The target is a multi-ubiquitin domain-containing protein from Micrococcales.

Target sequence: MSAEASKKPDNPSTYEIVVNGQLKEVPAATVTYASVGAIAFPEHAGNGDITFVITYRKAHEPKEGSLTEGGTVEVKHRGTVFNVTFTRRS

Starting minibinder: SLYYNEKWRPVEVLITYRKDGKEKTRTVNGKMFRDPDDPPDDYLVLIEDENGESYVLIQDGKKPVLSEANRKAFPGYIIDFRIVRLQ

Structure prediction before any mutation:
């Protein structure tokens, strides 16, 4: 089998995603609203006054949609795309 | 890994961008990735800007989809791109 061409444990240890047009790596296929927001805007990570607006495409089912608070997206090994903006409350 | 490297294919990319109120073009080297499970026209392109920062340009169907970051990060606003065939 060609699985050893990856040179990684039996499961891939990193996933390549796109966040706001930049290539990023994450350690697991399941990504969260908070993690994607923090990747896009590290200065706003954990800030309760900020709401991220996140859309995605090229994921596993559902292949596209919105990633909302408390939600997750199952990303592909390569090619899943996120677009992130934010708003301040009030 | 070999699997990841074989999925990125070398390309030449014509970038149309705006700088100082003027539209300009520039050809850069990059690489393209298309998930075999996606439609043929639905692919990603990775290029580097003049500072060595990597950017992913997104092609979706018949026209590019550019994020706000892509529009700002090149040495001007990227407004379009087109792959020029090159291996």

All structures and binding outcomes here are computed, and none has been checked by experiment.

## Candidate 1

E68N leaves computed binding about level. Neither side chain at this position in the binder's first helix keeps hold of the target. The starting design remains the current lead.

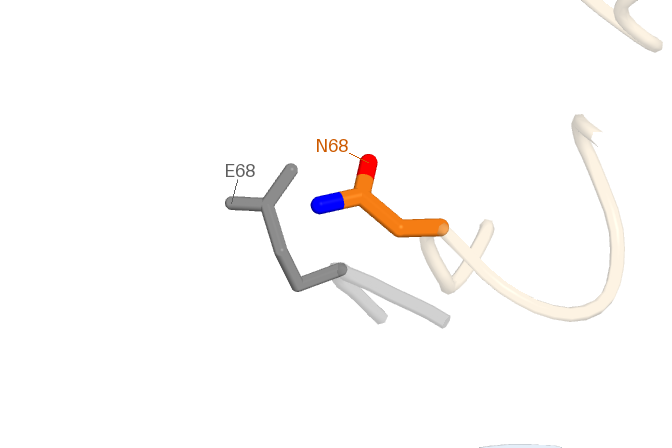
E68N, with no target residue near enough to draw; close-ups show old side chains in gray, new ones in orange and target residues in blue. Dashes in these pictures mark polar contacts in a single prediction; a bond that most other predictions lack is treated as absent in the text.

## Candidate 2

D35A ranks about the same and is not kept. The binder's loop residue Asp35 loses its salt bridge to target Lys76, so that pairing appears dispensable here.

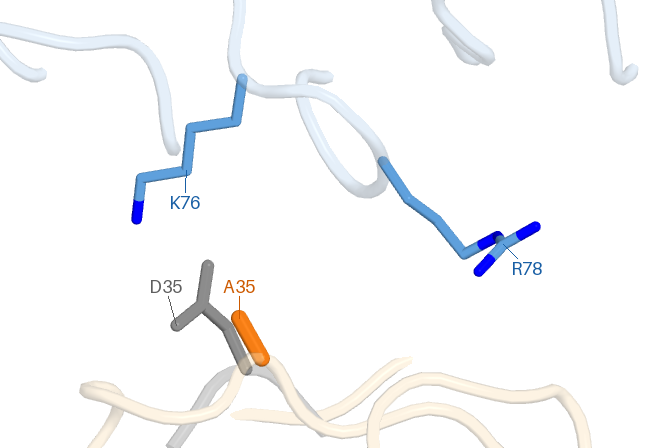
D35A beside target Lys76 and Arg78.

## Candidate 3

Y4W+S67T roughly ties with the current lead, which stays. In the binder's loops, position 4 has no lasting target contact either way, and position 67 only brushes the surface. Binder Asp38 loses a salt bridge to target Lys58 at no evident net cost.

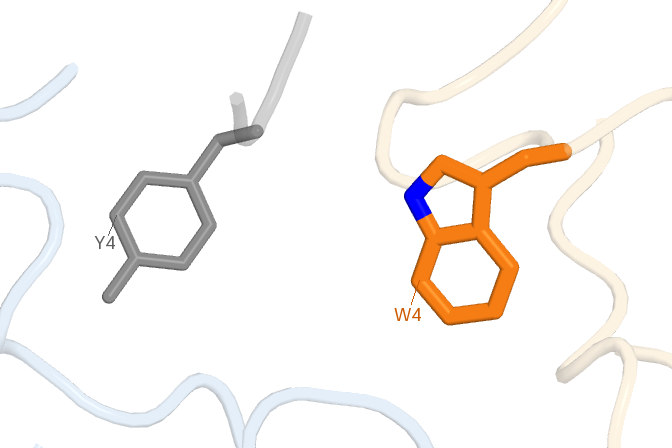
Y4W, with the old binder overlaid on the new pose.

## Candidate 4

S54T+Y55F is predicted to bind better and becomes the current lead. On the binder's fourth strand, Thr54 grazes target Gln22 as serine did, while Phe55 trades tyrosine's packing against Gln22 for light contact with target Gly21. Binder Asp60 gains a salt bridge to target Lys58, so the benefit may be indirect.

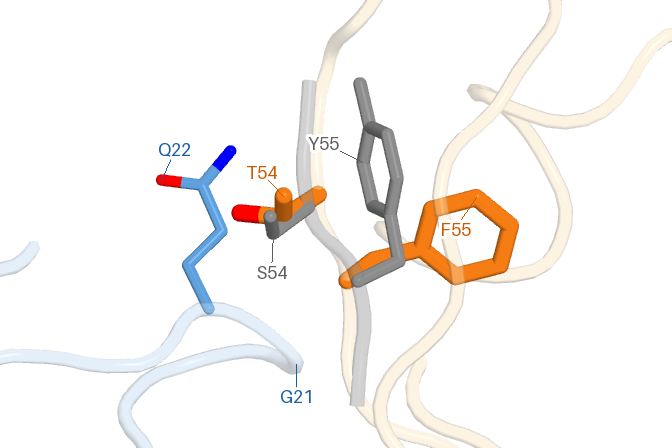
S54T+Y55F near target Gly21 and Gln22.

## Candidate 5

With F33Q+I58V, computed binding goes down sharply. In the current lead, the binder's strand residues Phe33 and Ile58 rest against target Arg78 and Val81, respectively. The candidate cannot be placed reliably on the target. Losing an aromatic ring and shortening a hydrophobic side chain plausibly removes important packing, though their effects cannot be separated.

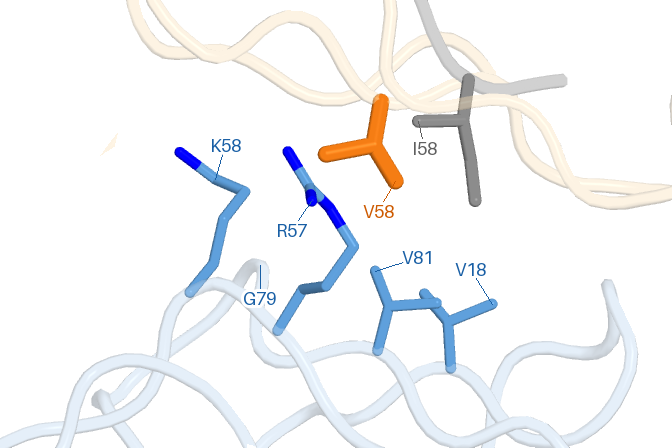
I58V with target Val18, Arg57, Lys58, Gly79 and Val81.

## Candidate 6

V56L+D60K ranks worse. On the binder's fourth strand, Val56 lies against target Val18 and shares a backbone hydrogen bond with target Gly21; in the shifted pose, Leu56 meets target Val81 instead. Binder Lys60 gives up salt bridges to target Arg57 and Lys58 and puts a positive charge beside that arginine. Both the lost backbone pairing and the repulsion could contribute.

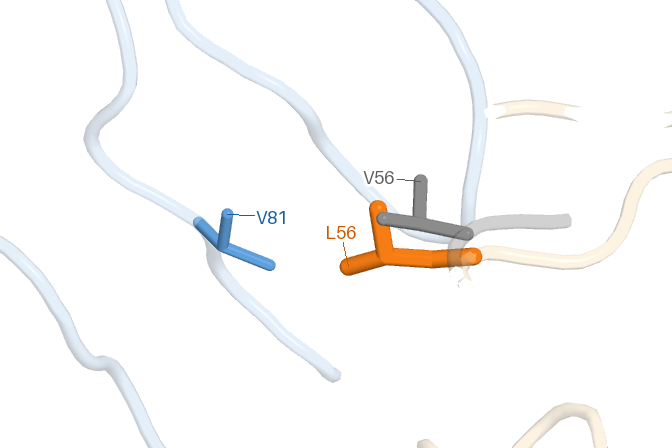
V56L and target Val81, with the old binder overlaid on the new pose.

## Candidate 7

E6D+K7E+D60E+E68N comes out ahead in the prediction, and all four replacements carry forward. The binder's loop residue Asp6 keeps a backbone hydrogen bond to target Arg78 and adds a salt bridge, while Glu7 only skims that arginine. The binder's longer Glu60 lies along target Arg57 and Lys58, bridging only to Arg57. Binder Asn68, neutral when tried alone, still makes no lasting contact. A better fit of acids to this basic surface is the likely reason, but no single replacement can take the credit.

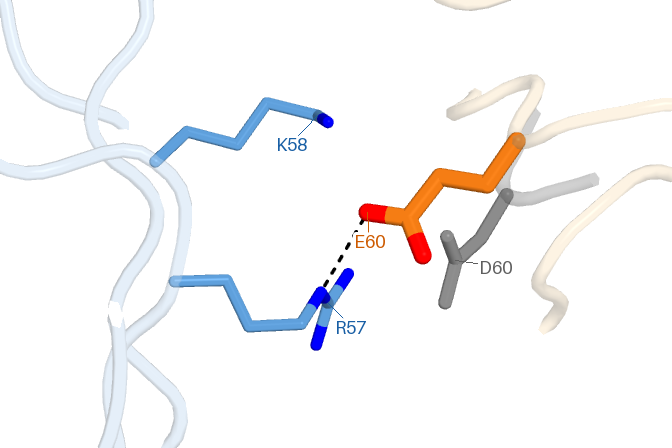
D60E beside target Arg57 and Lys58.

## Candidate 8

D6R+E60K scores below the current lead. Binder Arg6 retains the backbone hydrogen bond to target Arg78 but loses the salt bridge, and binder Lys60 faces target Arg57 with a like charge. The pose moves, and the result fits a basic surface that disfavors more positive charge.

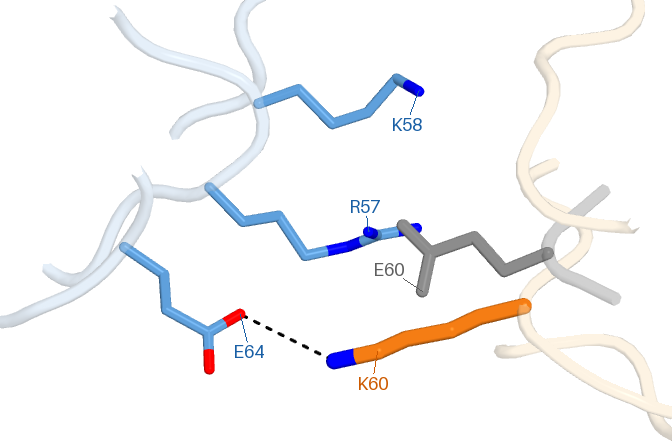
E60K with target Arg57, Lys58 and Glu64.

## Candidate 9

Y3N+F55L is predicted to bind worse. The binder's loop position 3 has no stable contact before or after, and position 55 loses only a glancing one with target Gly21. The cost may come from the altered pose, which breaks the salt bridge from binder Asp6 to target Arg78 and parts binder Trp8 from target Leu23.

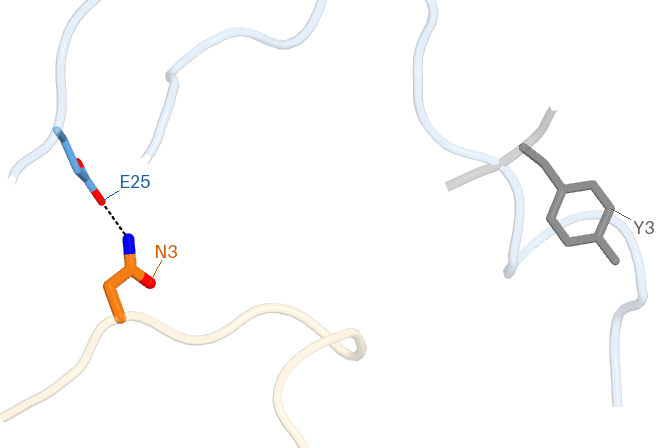
Y3N and target Glu25, with the old binder overlaid on the new pose.

## Candidate 10

Computed binding goes up with Q59M, making this the current lead. Neither side chain at this site on the binder's fourth strand engages the target consistently. However, the pose adjusts and binder Val56 gains hydrophobic contact with target Leu23, which suggests an indirect benefit.

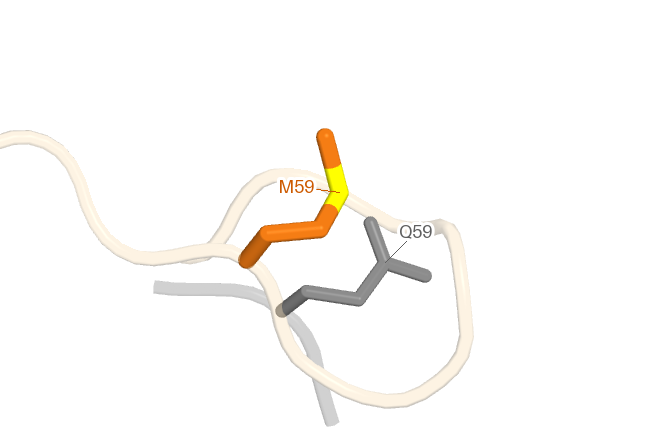
Q59M, with no target residue in drawing range.

## Candidate 11

P75L comes out behind in the prediction. This binder loop position has no lasting target contact, so nothing local explains the result. Proline may help hold the binder's shape: without it, binder Val56 loses target Leu23, although binder Glu60 gains a salt bridge to target Lys58.

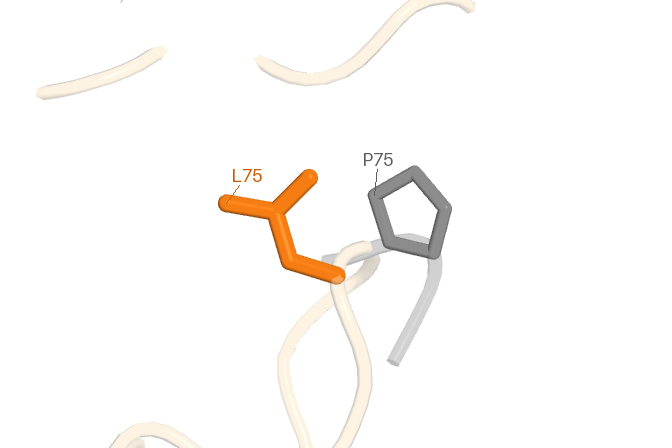
P75L, with no target residue close enough to show.

## Candidate 12

K19E+S67P makes little difference to predicted binding and is not carried forward. Position 19, on the binder's first strand, stays out of the interface. Binder Pro67 settles against target Asn20 and Gly21, so added contact need not bring a gain.

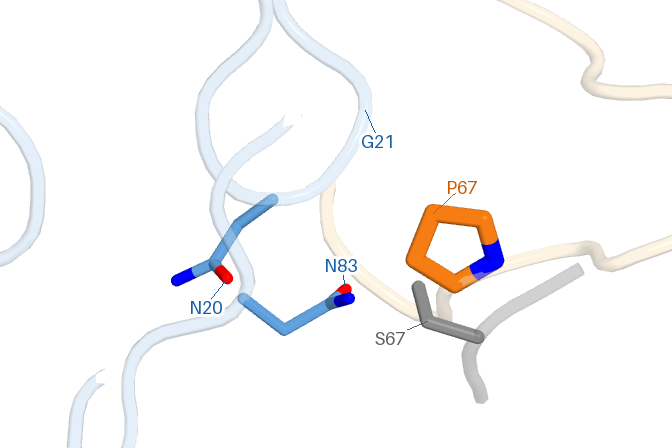
S67P near target Asn20, Gly21 and Asn83.

## Candidate 13

D37L+E60Q ranks worse than the current lead. The binder's loop residue Asp37 loses its salt bridge to target Lys8, and binder Gln60 offers target Arg57 a hydrogen bond in place of packing and a charge pair. The pose also shifts. Removing two acids probably weakens the modeled attraction to the target.

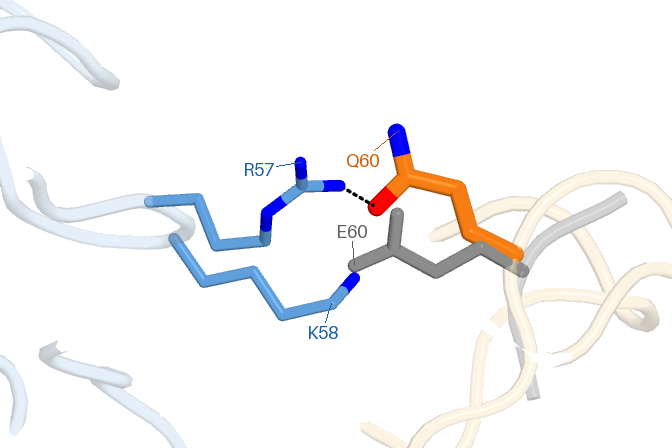
E60Q beside target Arg57 and Lys58.

## Candidate 14

D42E lowers computed binding. This binder loop residue keeps its salt bridge to target Lys58 but no longer nestles against it, and binder Leu46 and Val56 both lose target Leu23. Since the charge is unchanged, glutamate's extra length seems to spoil the fit.

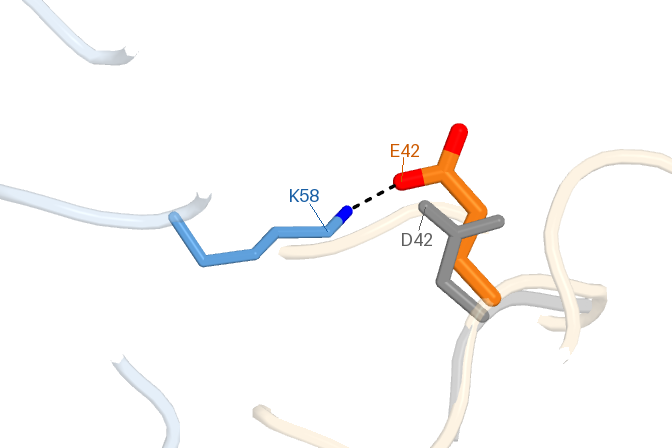
D42E next to target Lys58.

## Candidate 15

D6G+E7I+V56D+E60F scores far below the current lead. Binder positions 6 and 60 lose their salt bridges to target Arg78 and Arg57, and position 7 loses its faint contact. In the shifted pose, binder Asp56 still hydrogen-bonds to target Gly21 but loses the backbone pairing and the packing with target Val18 and Leu23. Placing charge at a hydrophobic patch while stripping it from basic ones probably hurts on both counts.

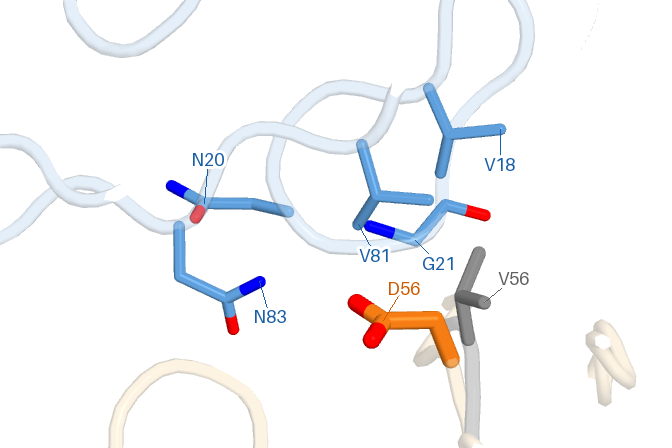
V56D among target Val18, Asn20, Gly21, Val81 and Asn83, with the old binder overlaid on the new pose.

## Candidate 16

F33N+L44N is predicted to bind much worse. Binder Asn33 only grazes target Arg78 and Gly79, where phenylalanine sat snugly. On the binder's third strand, Asn44 exchanges leucine's light hydrophobic contacts for contact with target Lys58 and a hydrogen bond to the target's Gly79 backbone. These apparently cannot make up for the lost nonpolar surface.

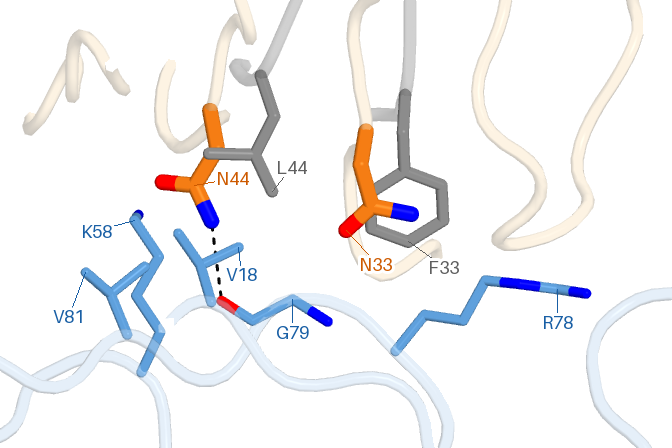
F33N+L44N with target Val18, Lys58, Arg78, Gly79 and Val81.

## Candidate 17

With Y3M+E60N, computed binding goes down. Binder Met3 lacks tyrosine's contact with target Ala5, and binder Asn60 touches target Arg57 without a salt bridge. As the pose moves, binder Asp6 also loses its hydrogen bond to target His77 and its salt bridge to target Arg78. Either replacement could be responsible.

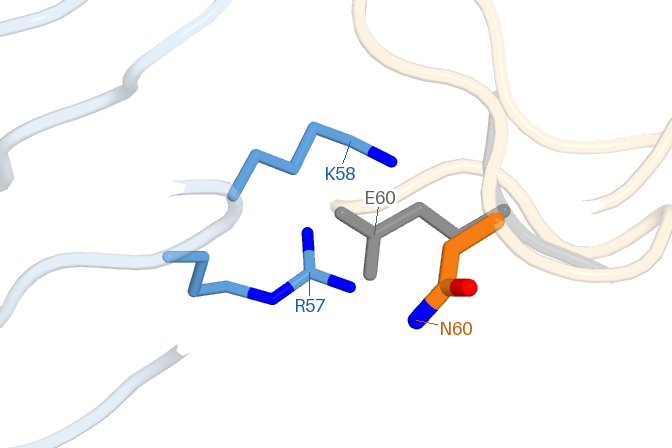
E60N beside target Arg57 and Lys58.

## Final design

Candidate 10 is the best overall, carrying E6D+K7E+S54T+Y55F+Q59M+D60E+E68N. It ranks far better than the start, and its interface is predicted with confidence.

Final sequence: SLYYNDEWRPVEVLITYRKDGKEKTRTVNGKMFRDPDDPPDDYLVLIEDENGETFVLIMEGKKPVLSNANRKAFPGYIIDFRIVRLQ

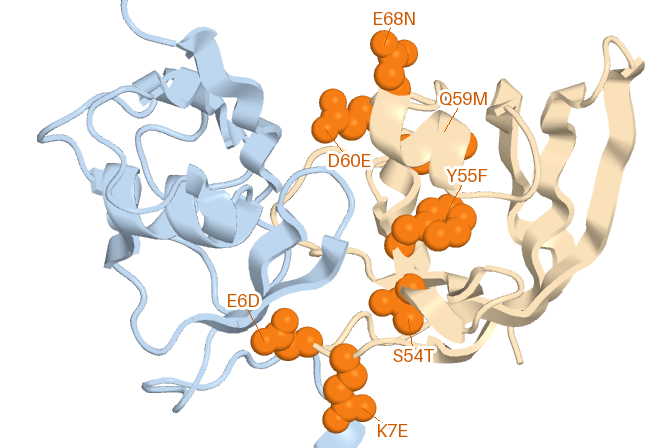
The final complex, with the target pale blue, the binder pale orange and side chains that differ from the start as orange spheres.

## What the target wants

The predictions favor a binder that combines acidic side chains with hydrophobic packing. Binder Asp6 pairs with target Arg78, Glu60 with target Arg57 and Asp42 with target Lys58, where aspartate does better than glutamate. Binder Asp35, Asp37 and Asp38 cover target Lys8 and Lys76, though Asp35 is dispensable in the starting design.

For packing, the models favor the binder's aromatic Phe33 against target Arg78 and Gly79, its Ile58 against target Val81 and a nonpolar Leu44. Binder Val56 fits against target Val18 and Leu23 while pairing its backbone with target Gly21. Binder Trp8 and Leu46 also meet target Leu23, but are never varied. Outside the contact surface, binder Met59 and Pro75 are preferred.

The predictions argue against positive charge at binder positions 6 and 60, loss of the acid at 60, polar residues at 33 and 44, and a larger or charged residue at 56. Each of these cautions rests on replacements made in combination, so the individual costs remain uncertain.